# Review of a nanobody against the twitching motility protein PilT

The starting design is a 117-residue nanobody that sits against a helical stretch of PilT from Clostridia, using both its CDR loops and its framework. All structures and binding effects described here are computational predictions, not measurements.

Target sequence: MVTDMLKLFIGVKGSGKTKSLIDLVNKAVEASEGSVVCIEKGIKLRYDVNYRCRLINVDEYFVFDAGALYGFIAGILASNHDVTHVFVDSALRICNNDRDAFEKLLLSLDELSDSHKVDIVMTSSLPVEDADDIIKRYI

Starting nanobody: EVQLVESGGGLVQPGGSLTLSCAASGFTISGNLMAWYRQAPGKKRELVAFITGDGFTLYMDSVKGRFTISRDNAKNSVYLQMNSLRAEDTAVYYCAALDTFTLDLSWGQGTLVTVSS

Co-folded model of the target and the binder:
Amino acid sequence: MVTDMLKLFIGVKGSGKTKSLIDLVNKAVEASEGSVVCIEKGIKLRYDVNYRCRLINVDEYFVFDAGALYGFIAGILASNHDVTHVFVDSALRICNNDRDAFEKLLLSLDELSDSHKVDIVMTSSLPVEDADDIIKRYI
Amino acid sequence: EVQLVESGGGLVQPGGSLTLSCAASGFTISGNLMAWYRQAPGKKRELVAFITGDGFTLYMDSVKGRFTISRDNAKNSVYLQMNSLRAEDTAVYYCAALDTFTLDLSWGQGTLVTVSS
């Protein structure tokens, strides 16, 4: 059975991806019996997400590529079993717009999500017409 | 007061080896994710490797197979064994501790590793 625990929202700037993510974060905080983590680049979400969400700015943690982002998420999940949801805003941008690395990241996070039973939801500024077969698995 | 103190840096020839040490005080490392980062001249600081409290390790591709991270909870210390060193490994190496509940990140002062003929 394919798990549906990894979800990716794509679209051009202004398509509502970040608003959709914020809505899901706040619903997850209300529904979750554990911890909800939200990862962003910069500090743009801090006024919109529920204070019970652990909001992380990747710049403070020197997460500058896909490998570091995977390691950061994997390390948190391996060390803190109370986490139920991980949200990542602007994931492709965090990966330096490296499409190949981003797609490898998606495949790796899918496995991580399944093995830890954690919902992972991400956004990326990628036009829908540019999605290939790997991207389409998760939208 | 939380402190992380790195040691073991120095000048080494290509192909050589070094062991970096990080001694922690003011907290116990047993419940923390411990990591090594490095910053080469003119580059952004980057993750090298980390190790969790239960022993899970991750290495960046550039060092995989050459570097080994380990921890000794009795000595409250973390180590980075660096083998087959290359010129591109030249950097200041930083020890870091991540509290996985608070997500607070603490840094050491760094130790310089220079790989040169």

Numbering is sequential along each chain and follows no antibody scheme. The binder's Leu33, Phe50, Leu58 and Met60 cover a helix face made of target Gly67, Ala68, Tyr70, Gly71 and Gly75. Framework residues Tyr37, Arg45 and Trp107 gather around target Phe62, while Lys44 meets target Phe64. CDR3 reaches target Arg54, Ile56, Tyr61, Ile76, Ser79 and Asn80.

## 1. Leucine in place of Phe101

Phe101, in CDR3, only grazes target Arg54, Asn80 and Asp82. The change to leucine seems to hurt predicted binding, so the starting design stays. The mutant cannot be placed reliably on the target, which suggests that the ring matters more than its light contacts imply.

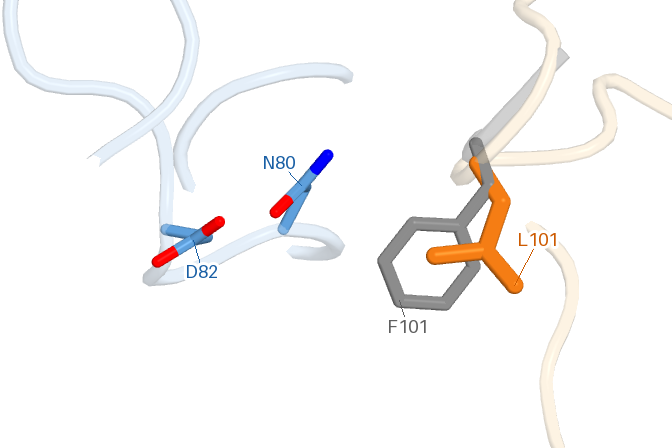
Leucine (orange) in place of Phe101 (gray), with target Asn80 and Asp82 in blue. Dashes in these pictures mark polar contacts in a single prediction; a bond that most other predictions lack is treated as absent in the text.

## 2. Tryptophan in place of Leu33

Leu33, in CDR1, rests on target Gly75. If this mutation goes ahead, the starting design is predicted to remain by far the better binder. No dependable pose emerges. Glycine lets a partner come close to the helix backbone, and an indole probably needs more room than that approach leaves.

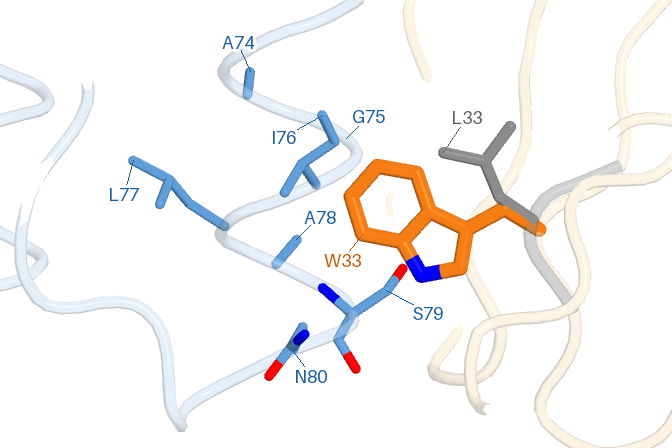
Tryptophan in place of Leu33, laid onto the earlier design's pose, with target Ala74 through Asn80.

## 3. Phenylalanine in place of Leu58

Leu58, in CDR2, lies against target Tyr70 and Gly71. Phenylalanine greatly improves predicted binding, and this mutant becomes the best design so far.

The ring keeps both partners, and its flat face may cover the glycine and meet the tyrosine better than a branched chain does. CDR3 contacts also shift: binder Asp104 gains a salt bridge to target Arg54, while Leu98, Thr100 and Leu103 lose their packing against target Tyr61, Ser79 and Ile56, respectively.

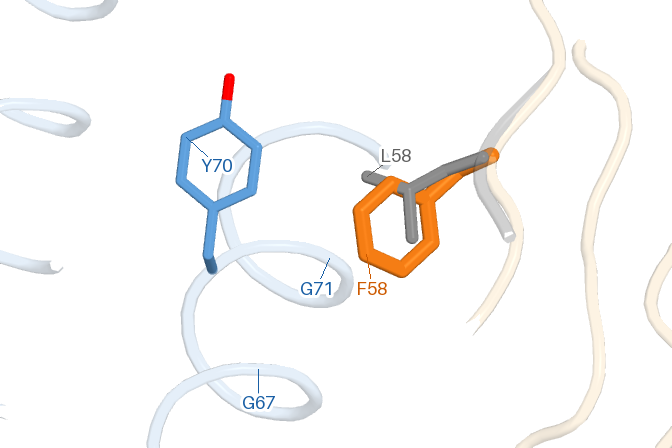
Phenylalanine in place of Leu58, with target Gly67, Tyr70 and Gly71.

## 4. Glutamate in place of Asp104

Asp104, in CDR3, now pairs with target Arg54. The modelled interaction between the target and the glutamate mutant suffers, so aspartate stays. Glutamate loses the salt bridge and only brushes target Tyr61, although binder Phe56 gains contact with target Ala78. The extra methylene probably carries the charge out of position.

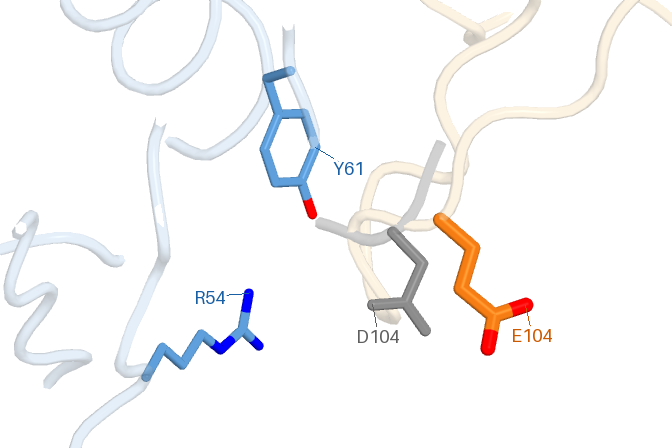
Glutamate in place of Asp104, with target Arg54 and Tyr61.

## 5. Aspartate in place of Gly31

Gly31, in CDR1, has no lasting contact with the target. The change to aspartate seems to help predicted binding and is carried forward with Phe58.

Aspartate makes no steady contact either, but binder Thr100 regains target Ser79, and Leu103 picks up target Val37 and Ile56. The effect is presumably indirect, perhaps because replacing a flexible glycine steadies the loops.

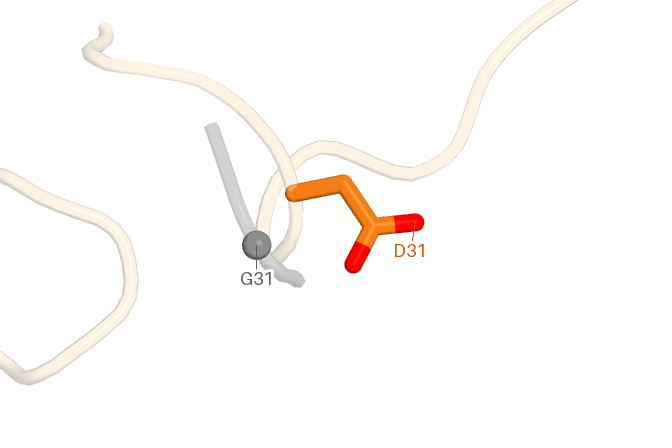
Aspartate in place of Gly31, with no target residue near enough to draw.

## 6. Asparagine in place of Phe58

Phe58 covers target Tyr70 and Gly71. If asparagine goes in, the best design so far is expected to be much the stronger binder, so the ring stays. The mutant has no trustworthy pose. A short, polar amide is likely a poor substitute for a broad nonpolar surface on this helix.

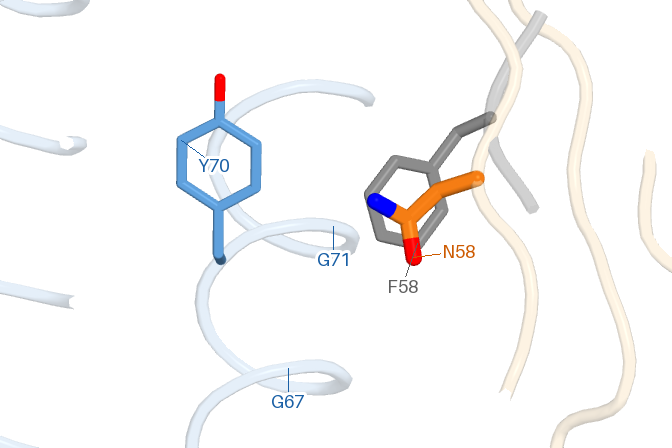
Asparagine in place of Phe58, with target Gly67, Tyr70 and Gly71.

## 7. Methionine in place of Leu103

Leu103, in CDR3, sits among target Val37, Arg54, Ile56 and Ile76, with a backbone hydrogen bond to target Tyr61. Methionine improves computed binding and joins Asp31 and Phe58 in the best design so far.

It keeps the hydrogen bond and gives up Val37, but adds packing against target Tyr61 and Phe72. A flexible, unbranched chain probably fits this largely hydrophobic pocket better. The gain comes despite the loss of two links to target Arg54: the salt bridge from binder Asp104 and a backbone hydrogen bond from Thr102.

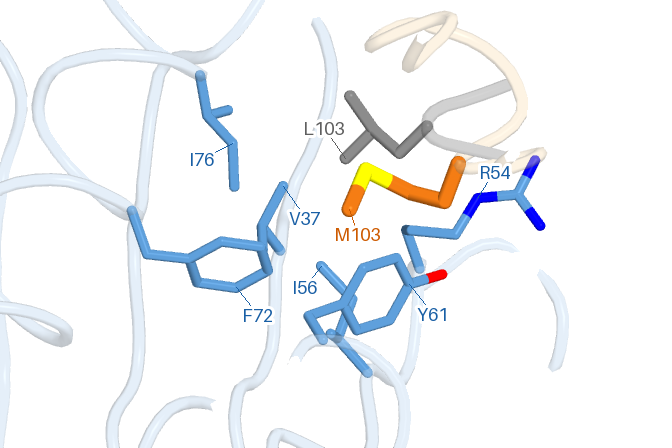
Methionine in place of Leu103, with target Val37, Arg54, Ile56, Tyr61, Phe72 and Ile76.

## 8. Histidine in place of Leu33

Leu33 still rests on target Gly75. The predicted interaction with the histidine mutant suffers badly, and leucine is kept. No reliable placement is found. A rigid, polar imidazole may suit this close contact in neither shape nor chemistry.

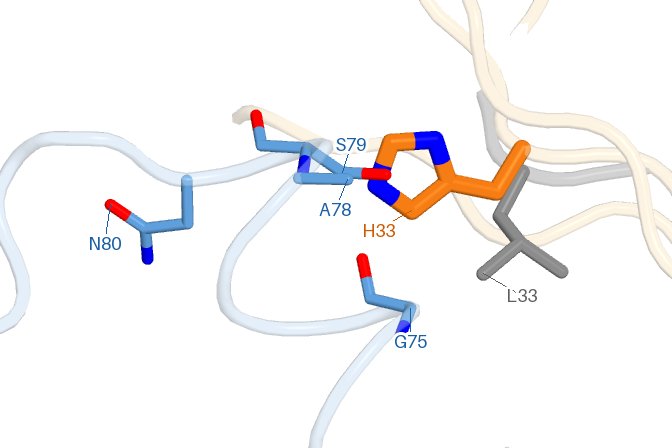
Histidine in place of Leu33, laid onto the earlier design's pose, with target Gly75, Ala78, Ser79 and Asn80.

## 9. Tyrosine in place of Leu33

This mutation puts a phenol ring where leucine meets target Gly75. The change seems to hurt predicted binding severely and is dropped. Tyrosine still touches Gly75, and binder Phe58 adds target Gly67, so the contacts do not explain the loss. The ring may be too bulky to sit comfortably.

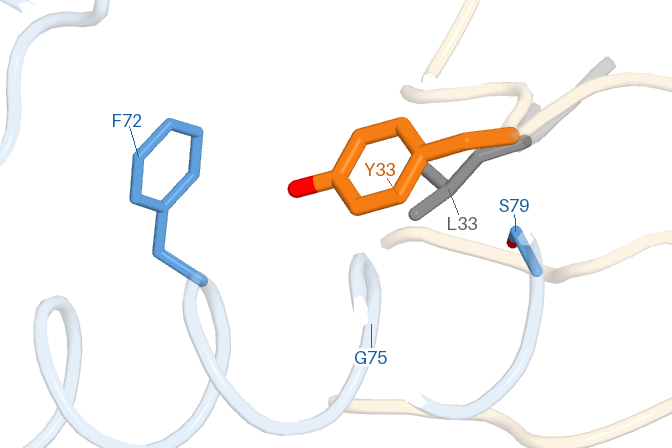
Tyrosine in place of Leu33, with target Phe72, Gly75 and Ser79.

## 10. Glutamine in place of Thr100

Thr100, in CDR3, leans on target Ser79 and makes a backbone hydrogen bond to target Asn80. If glutamine replaces it, the best design so far is predicted to bind far better than the mutant, so threonine stays. Glutamine keeps the Ser79 contact but loses the hydrogen bond. Compact, branched threonine may support a loop shape that the longer chain disturbs.

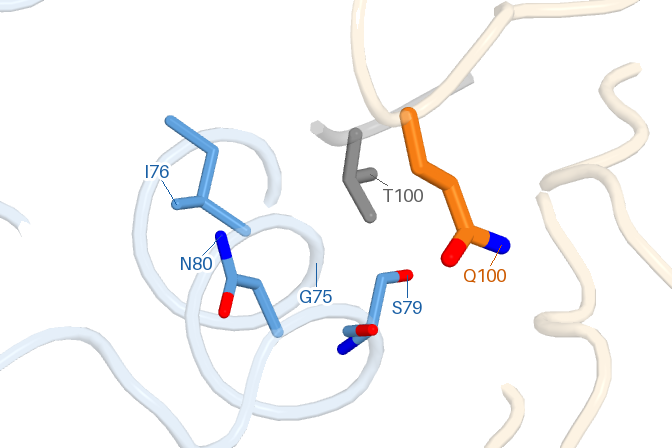
Glutamine in place of Thr100, with target Gly75, Ile76, Ser79 and Asn80.

## 11. Leucine in place of Phe58

This mutation restores the starting residue over target Tyr70 and Gly71, now alongside binder Asp31 and Met103. Leucine weakens predicted binding, and phenylalanine is retained. Both direct contacts survive, but binder Phe56 loses target Ala74 and Met60 loses target Ala68. The ring may therefore help seat its neighbours along the helix.

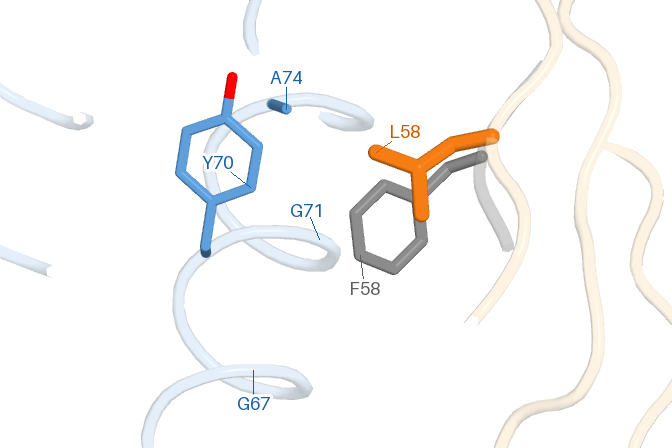
Leucine in place of Phe58, with target Gly67, Tyr70, Gly71 and Ala74.

## 12. Methionine in place of Phe101

In the best design so far, Phe101 touches target Asn80 and forms a backbone hydrogen bond to target Arg54. The modelled interaction is essentially unaffected by methionine, and phenylalanine stays.

Methionine preserves both contacts, though binder Thr100 loses its hydrogen bond to Asn80. Its flexibility may let it stand in for the ring better than leucine does, but leucine's result comes from a different background.

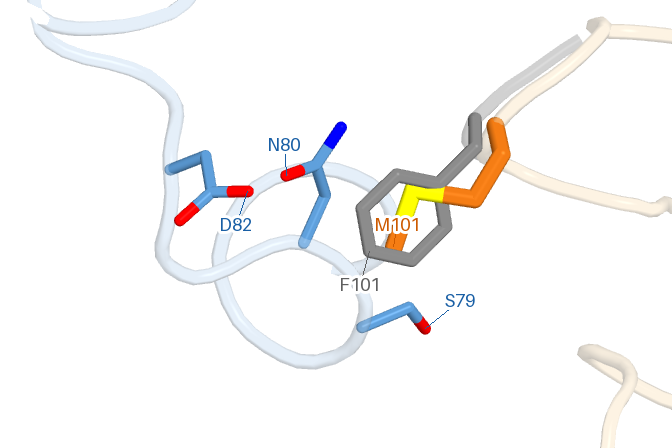
Methionine in place of Phe101, with target Ser79, Asn80 and Asp82.

## 13. Leucine in place of Thr102

Thr102, in CDR3, makes only glancing contact with target Arg54. The change to leucine seems to hurt computed binding and is not kept. Leucine touches Arg54 just as lightly, and binder Thr100 loses its hydrogen bond to target Asn80. The previous mutant tolerates that same loss, so the contacts alone do not account for this result.

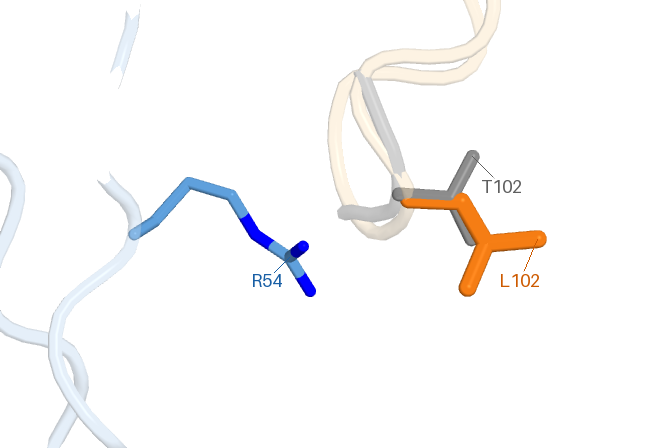
Leucine in place of Thr102, with target Arg54.

## 14. Methionine in place of Phe56

Phe56, in CDR2, lies across target Ala74 and Ala78. If this mutation goes ahead, the best design so far is expected to be roughly matched as a binder, so it stays as it is. Methionine only skims target Ala74, Gly75 and Ala78, suggesting that close packing here contributes little.

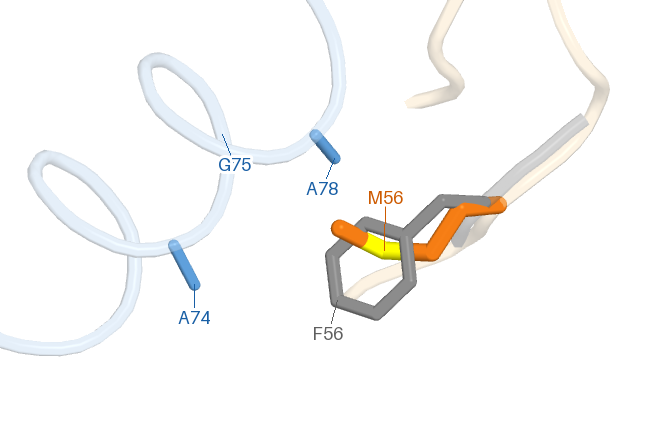
Methionine in place of Phe56, with target Ala74, Gly75 and Ala78.

## 15. Tyrosine in place of Phe56

This mutation adds a hydroxyl to the ring over target Ala74 and Ala78. Tyrosine has no clear effect on predicted binding and is not adopted. It retains both alanine contacts, and the hydroxyl appears to be accommodated without adding anything.

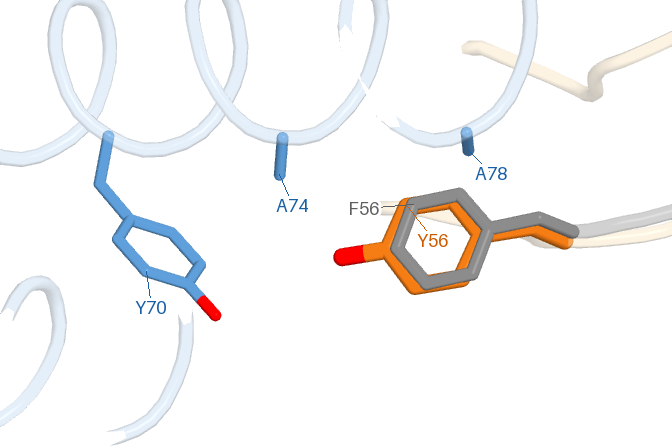
Tyrosine in place of Phe56, with target Tyr70, Ala74 and Ala78.

## 16. Phenylalanine in place of Leu33

Here a ring with no polar group replaces the leucine on target Gly75. The predicted interaction between the target and this mutant suffers greatly, so leucine stays. Phenylalanine still meets Gly75, leaving no lost contact to blame. Since tryptophan, histidine and tyrosine also fare badly, ring shape or bulk is a likelier cause than polarity.

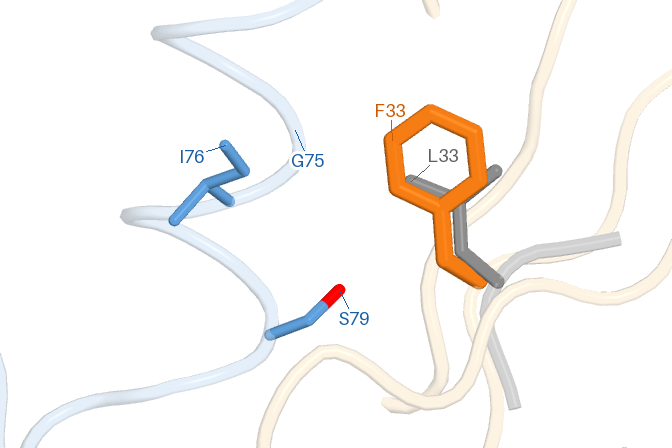
Phenylalanine in place of Leu33, with target Gly75, Ile76 and Ser79.

## The best design and what the target favors

The best design overall is mutant 7, with aspartate in place of Gly31, phenylalanine in place of Leu58 and methionine in place of Leu103. It is predicted to bind far better than the starting design, and its interface is modelled with confidence.

Final nanobody: EVQLVESGGGLVQPGGSLTLSCAASGFTISDNLMAWYRQAPGKKRELVAFITGDGFTFYMDSVKGRFTISRDNAKNSVYLQMNSLRAEDTAVYYCAALDTFTMDLSWGQGTLVTVSS

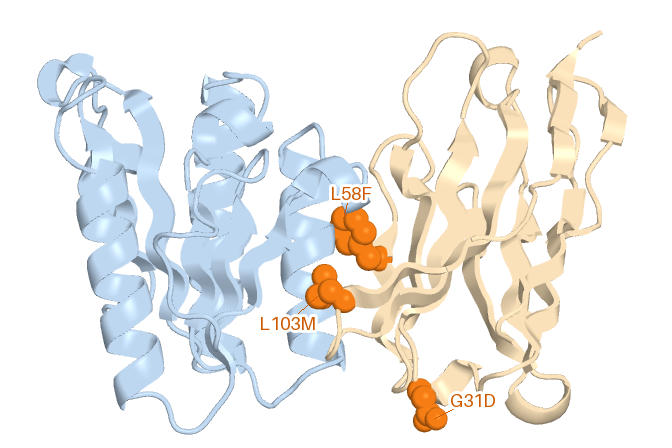
The whole final complex, with the target pale blue, the binder pale orange and the side chains that differ from the start as orange spheres.

The predictions favor a close, nonpolar fit over the target's glycine-rich helix: phenylalanine at binder position 58 against target Tyr70 and Gly71, and leucine at 33 against target Gly75. Binder position 56 is more permissive, accepting phenylalanine, tyrosine or methionine. The binder's Phe50 and Met60 on the helix, Leu98 and Leu105 on target Tyr61, and the framework around target Phe62 also carry the interface, though no mutant tests them.

In CDR3, the predictions favor flexible, hydrophobic methionine at 103, reaching target Ile56, Tyr61, Phe72 and Ile76. They also favor threonine at binder positions 100 and 102, and phenylalanine or methionine at 101. Away from direct contact, aspartate is preferred to glycine at binder position 31.

On the same computed evidence, the binder should above all avoid aromatic rings at 33, asparagine at 58 and glutamine at 100. Leucine at 58, 101 or 102 and glutamate at 104 are also disfavored.